# Shaping a nanobody against a Blastomonas PIN domain protein

The starting design is a nanobody that sits against helices and neighbouring loops of its target, a PIN domain protein from Blastomonas.

Target sequence: MQYLDTFVLVALLCREPRSEDVLTWLYRPETGPVAISKWTLVEFASALSLKLRTHSIAETDADRARAMLGDMLQNMLMVLPLTDRDFHDAAEFCAFWHLNLRGPDALHLAIASRLNLSLATFDRVQFVAAQHFDIPATIP

Starting nanobody: EVQLVESGGGLVQPGRSLTLSCAASGFTLSSYGTGWYRQAPGKQRELVAAIWGDLTVYADSVKGRFTISRDNAKNSIYLQMNSLRPEDTALYYCAAISLRLGSYYWGQGTQVTVSS

A model of the two together, with the target as the first chain:
């Protein structure tokens, strides 16, 4: 099962240069089932707000991205809950200061670790941290 | 029960066009990811084109020549194949995809053969 980092979802839904790569990767039979978490939903909303404030997208683009996410949530994505353990583990991961891992990114690693999921990410820091903690990771 | 039925394949000369159709029954096609795949003899099945919402994607080998479309009223997807080449020869499959489950619903396939 693949667990998507927030920016993979943003790249797909906000028509970024990597949107086609993400869609192609999602449609490969060997990719398997795909999940996000409730933390992903918070970060996605925050990312859209930032893109609107910086004029990186128009309001119509944000409305489109929200509608598409809504469609995905109905039938195409599993949305995983967070647990108290995920916050504990994320703090432990962040204690490895040389990895330069930020709290929000550590929380994704904690969820993927708890459920034995493969992390799909474009973030090099997160990818290196996943390798350090023996969490499977891929770049879409 | 879910069924996908492809049609429109055949034997054509290089440079000609074909339109493939895929009709779905037993489910609403717009609720799934959908696409066209192909498998040439001795090769792995590969993605040709996919459509989801207003997003489309194409394999590099078919960009500019093939167009995927969806007609929700007919519960169908289509593949317009222009400027056909011998390397497009393959068994073409329609698929409905549940990314949540990692499940693929495949049609039986329709043969496209491009030769002189």
């Amino acid at each position: 099962m693949q667990y998507l980092d927030t920016f993979v979802l943003v790249a797909l839904l906000c028509r970024e240069p990597r949107s086609e790569d993400v869609l192609t990767w999602l449609y490969r039979p060997e990719t398997g089932p795909v999940a996000i978490s409730k933390w992903t939903l918070v970060e996605f909303a925050s990312a859209l707000s930032l893109k609107l404030r910086t004029h990186s997208i128009a309001e119509t683009d944000a409305d489109r991205a929200r509608a598409m996410l809504g469609d995905m949530l109905q039938n195409m994505l599993m949305v995983l809950p967070l647990t108290d353990r995920d916050f504990h583990d994320a703090a432990e991961f962040c204690a490895f200061w040389h990895l330069n891992l930020r709290g929000p990114d550590a929380l994704h690693l904690a969820i993927a670790s708890r459920l034995n999921l493969s992390l799909a990410t474009f973030d090099r820091v997160q990818f290196v941290a996943a390798q350090h903690f023996d969490i499977p990771a891929t770049i879409p | 029960e879910v069924q996908l039925v492809e049609s429109g394949g055949g034997l054509v000369q290089p440079g000609r066009s074909l339109t493939l159709s895929c009709a779905a029954s037993g489910f609403t096609l717009s609720s799934y990811g959908t696409g066209w795949y192909r498998q040439a003899p001795g090769k792995q099945r590969e993605l040709v084109a996919a459509i989801w919402g207003d997003l489309t994607v194409y394999a590099d080998s078919v960009k500019g020549r093939f167009t995927i479309s969806r007609d929700n009223a007919k519960n169908s997807i289509y593949l317009q194949m222009n400027s056909l080449r011998p390397e497009d020869t393959a068994l073409y499959y329609c698929a409905a995809i549940s990314l949540r489950l990692g499940s693929y619903y495949w049609g039986q396939g329709t043969q496209v053969t491009v030769s002189s």

Residues are numbered sequentially along each chain, not by an antibody scheme. The binder's Y37, L47, A50 and I97 gather around target Y27. In CDR2, W52 meets a hydrophobic patch and D54 forms salt bridges with target R15 and R64. CDR3 makes backbone hydrogen bonds with target V34 and M76.

All structures and outcomes here are computed predictions, and none has been measured. Each variant makes one change to the template, meaning the best design so far.

## The CDR2 and CDR3 surfaces

Q: What does I to V at position 51, in CDR2, do?

A: Predicted binding is essentially unchanged. Isoleucine only grazes target Y27. Valine hydrogen-bonds to it through the binder's backbone, a contact that needs no particular side chain. The template keeps I51.

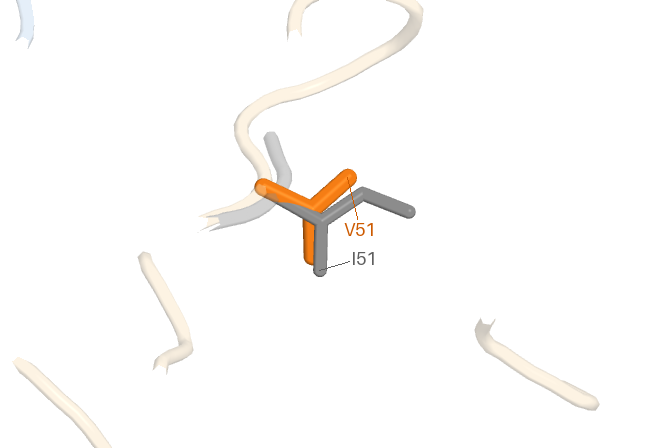
I to V at position 51, with the old side chain gray and the new one orange; target residues, blue in close-ups, are too distant to appear here. Here and below, any dashes link polar atoms that lie close in one sampled model; the text follows the consensus of the predictions, so the two can differ.

Q: How does D to Q at position 54, in CDR2, fare?

A: It ranks about level with the template, so D54 stays. The salt bridges to target R15 and R64 give way to a backbone hydrogen bond to R15 and packing against R64. A negative charge here appears dispensable.

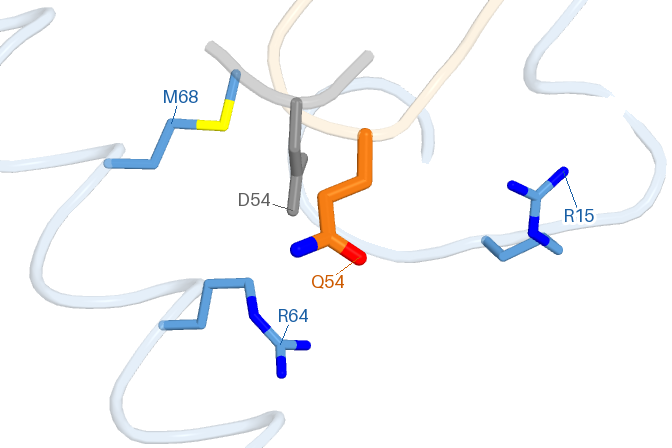
D to Q at position 54, with target R15, R64 and M68.

Q: What follows from Y to H at position 104, in CDR3?

A: The modelled interaction holds steady, and the change is set aside. Histidine keeps the hydrogen bond to the backbone of target Y27 and the contact with P29, but lacks tyrosine's bond to R28. Binder L55 gains contact with target L23.

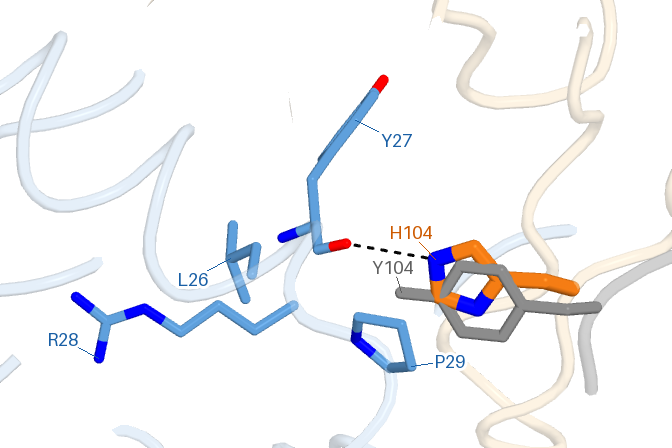
Y to H at position 104, with target L26, Y27, R28 and P29.

Q: What about R to H at position 100, in CDR3?

A: Predicted affinity stays about the same. Histidine preserves the backbone pairing with target M76 and the packing along M76, L77 and M78. It also touches target N75 and hydrogen-bonds to its backbone, without evident benefit. R100 remains.

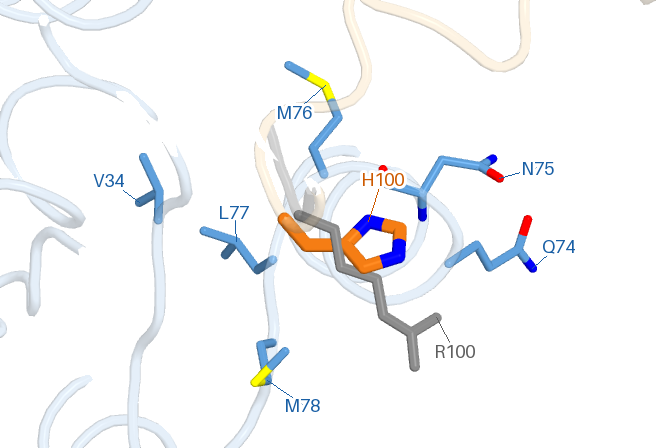
R to H at position 100, with target N75, M76, L77 and M78.

## Around the main contacts and along CDR3

Q: How does G to D at position 53, in CDR2, compare?

A: It comes out even in the prediction, so G53 stays. Glycine has no lasting target contact, whereas aspartate forms salt bridges with target R15 and R64. Binder D54 already pairs with both, which may leave little to gain.

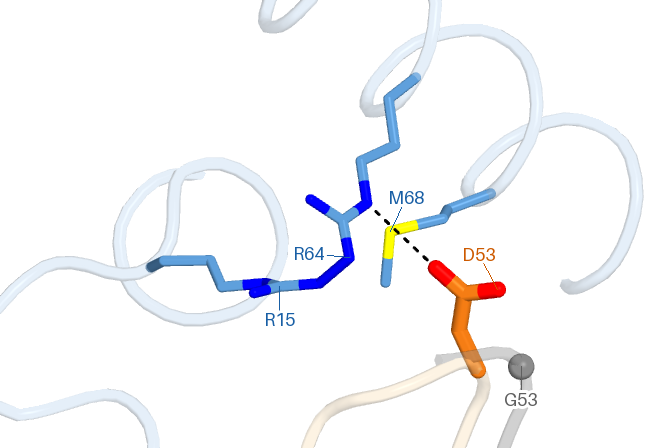
G to D at position 53, with target R15, R64 and M68.

Q: What does T to F at position 34, in CDR1, do?

A: The ranking hardly moves, and T34 is retained. Threonine brushes target Y27, while the variant makes a backbone hydrogen bond to it. The added ring finds no packing on the target.

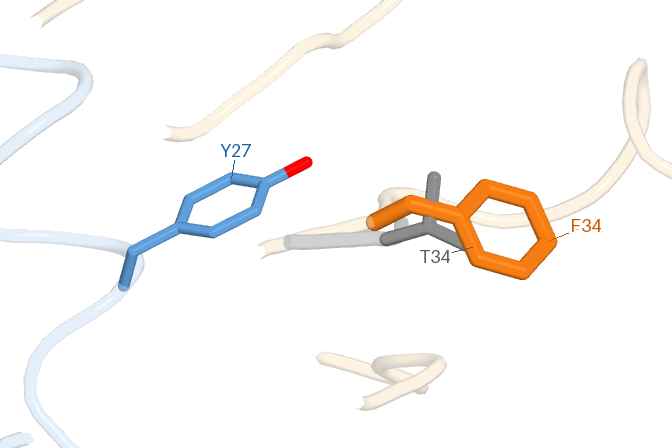
T to F at position 34, with target Y27.

Q: What follows from G to L at position 102, in CDR3?

A: Predicted binding is reduced. Leucine rests against target G32 and P33, which glycine scarcely reaches, and binder R100 gains a hydrogen bond to target Q74. However, binder Y104 loses its bonds to the backbone of target Y27 and R28, suggesting that the bulk displaces the loop. G102 stays.

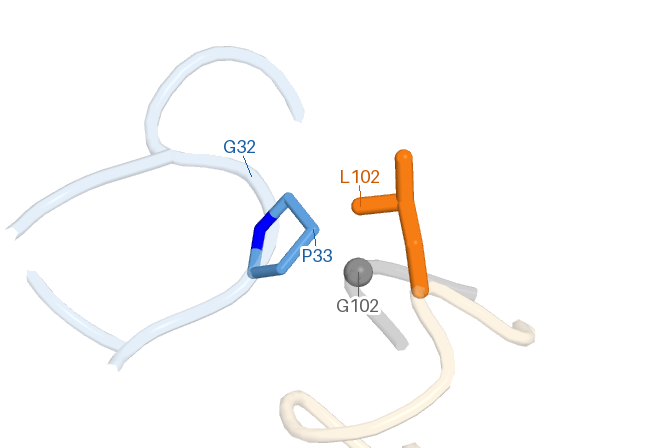
G to L at position 102, with target G32 and P33.

Q: How does L to S at position 99, in CDR3, fare?

A: The modelled interaction gets weaker, so L99 stays. Leucine lies against target L26, V34 and M76 and pairs with the V34 backbone. Serine instead contacts target N75, M76 and L77, while binder R100 loses its hold on the latter two. The hydrophobic side chain probably keeps the loop aligned.

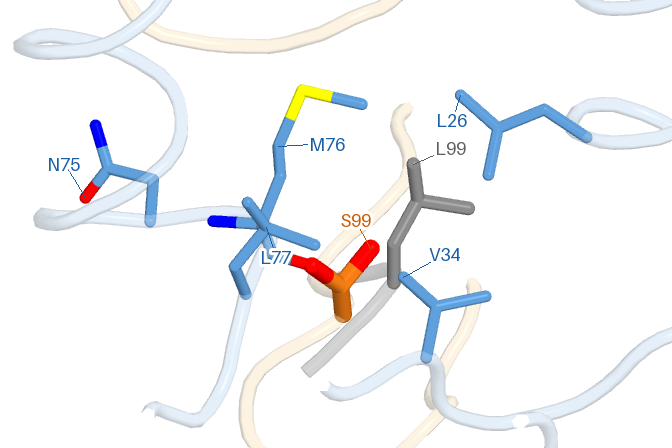
L to S at position 99, with target L26, V34, N75, M76 and L77.

## CDR1 and CDR2 beside the target helices

Q: What about T to M at position 56, in CDR2?

A: This variant ranks alongside the template, which keeps T56. A glancing contact with target L23 becomes an equally faint one with E20, so the longer side chain seems to find little to hold.

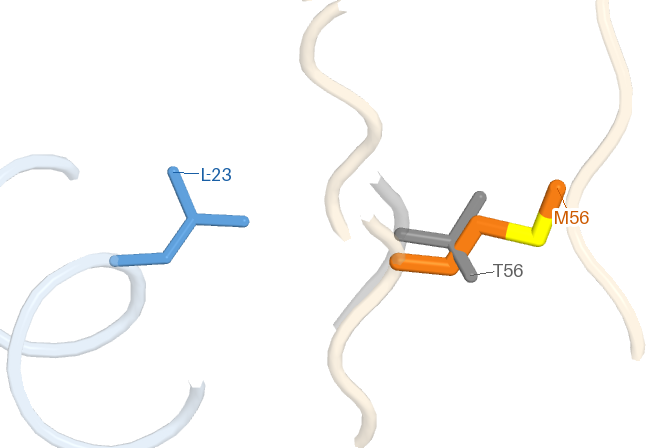
T to M at position 56, with target L23.

Q: What does G to L at position 33, in CDR1, do?

A: Predicted affinity rises, and this variant becomes the template. Glycine only skims target Y27 and M76, whereas leucine packs against both and against L26, plausibly filling a hydrophobic gap. Elsewhere, binder W52 gains a hydrogen bond to the backbone of target L12 and binder L55 meets target S19, while binder Y104 loses its bond to target R28.

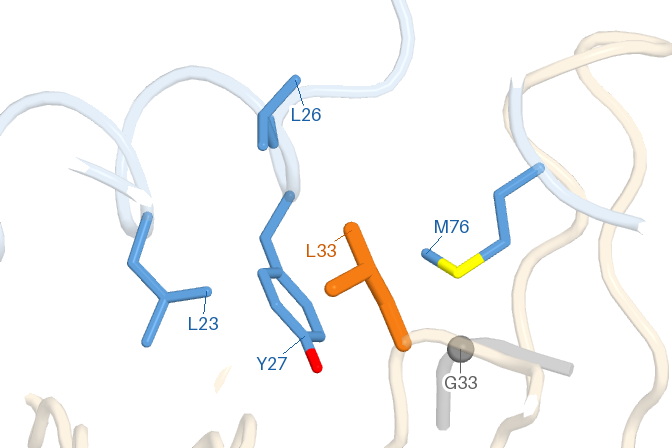
G to L at position 33, with target L23, L26, Y27 and M76.

Q: How does I to F at position 51, in CDR2, compare?

A: It ranks lower, so I51 stays. Like valine, phenylalanine turns a faint contact with target Y27 into a backbone hydrogen bond. But binder L33 loses target L26, binder W52 shifts from target M76 toward L26 and Y27, and binder D60 comes near the like-charged target E20. The large ring may disturb its neighbours in a way valine does not.

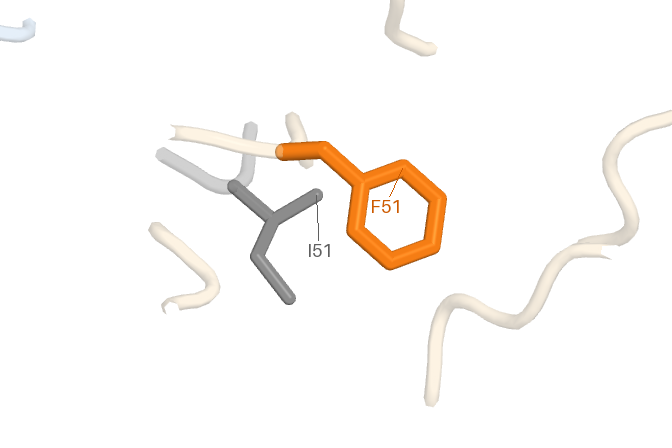
I to F at position 51, with no target residue near enough to show.

Q: What follows from S to N at position 30, in CDR1?

A: Predicted binding is about the same. Serine makes marginal contact with target D71 and asparagine has no steady partner, as might be expected at the rim of an interface. S30 remains.

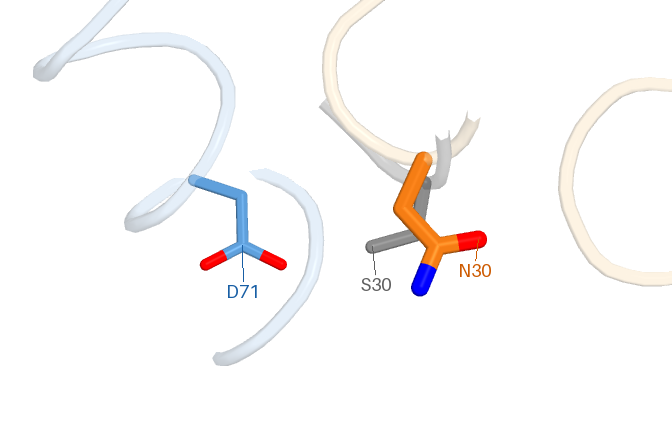
S to N at position 30, with target D71.

## Target Y27 and the surrounding patches

Q: How does Y to F at position 104, in CDR3, fare?

A: It comes out ahead in the prediction, and F104 joins L33 in the template. Tyrosine's hydrogen bond to the backbone of target Y27 is replaced by packing against R28 and P29, and binder A50 gains contact with target L23. Without the hydroxyl, the ring may settle more snugly. Histidine, which kept that bond on the earlier template, brought no gain.

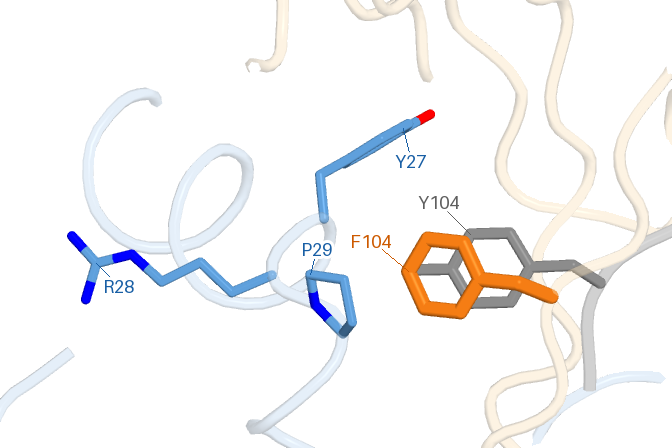
Y to F at position 104, with target Y27, R28 and P29.

Q: What does I to F at position 97, in CDR3, do?

A: Predicted affinity falls sharply, so I97 stays. Isoleucine sits against target Y27, while phenylalanine loses that contact and merely brushes L26 and G32. Binder F104 picks up target Y27, but binder A50 and L55 both lose target L23. The ring is probably too bulky for this spot.

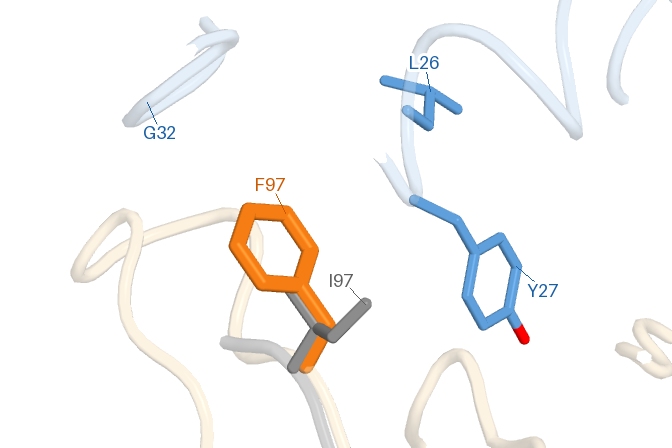
I to F at position 97, with target L26, Y27 and G32.

Q: What about W to L at position 52, in CDR2?

A: The modelled interaction gets stronger, and L52 enters the template. Leucine gives up tryptophan's hydrogen bond to the backbone of target L12 but still contacts L12, L23, M68, M72 and M76. Binder D54 gains a salt bridge with target R15. In CDR3, L99 loses target L26, and R100 trades backbone pairing with target M76 for packing against L77. The smaller side chain may fit this leucine- and methionine-rich patch with less crowding.

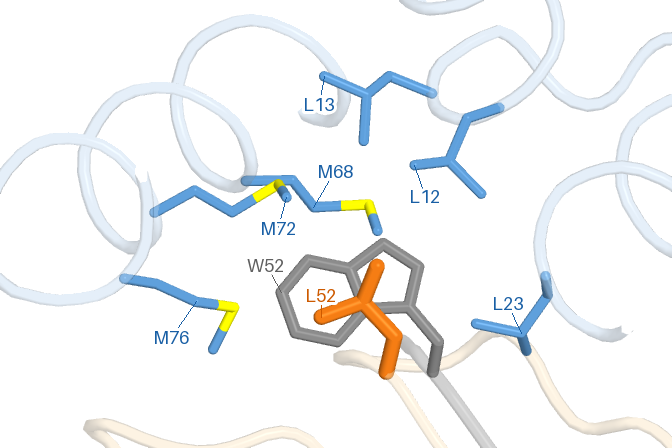
W to L at position 52, with target L12, L13, L23, M68, M72 and M76.

## The whole interface

The best design combines G to L at position 33, W to L at position 52 and Y to F at position 104. It ranks far higher than the start, and its interface is predicted with confidence.

Final nanobody: EVQLVESGGGLVQPGRSLTLSCAASGFTLSSYLTGWYRQAPGKQRELVAAILGDLTVYADSVKGRFTISRDNAKNSIYLQMNSLRPEDTALYYCAAISLRLGSFYWGQGTQVTVSS

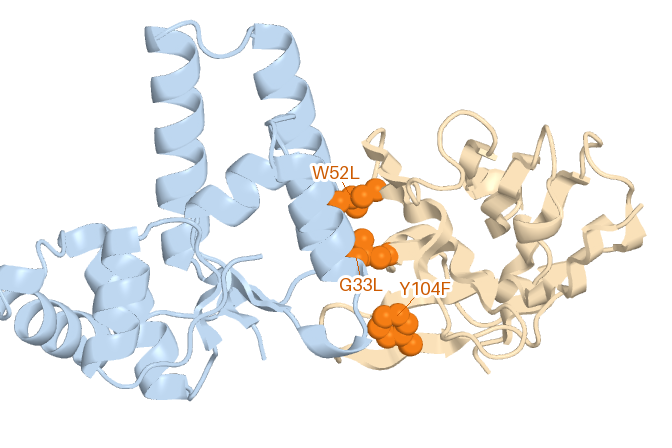
The final complex, with the target pale blue, the binder pale orange and side chains that differ from the start as orange spheres.

The predictions favor hydrophobic side chains sized to their sites. Around target Y27, they favor leucine at binder position 33 and isoleucine at 97, alongside the unchanged Y37, L47 and A50. Leucine at 52 suits the patch around target M68, M72 and M76, leucine at 99 appears to anchor CDR3 at target V34, and phenylalanine at 104 suits target R28 and P29.

Binder D54 pairs with target R15 and R64, although glutamine serves about as well and another acid at 53 adds no predicted benefit. The changes to avoid are phenylalanine at 51 and especially 97, bulk such as leucine at 102, and a small polar residue such as serine at 99.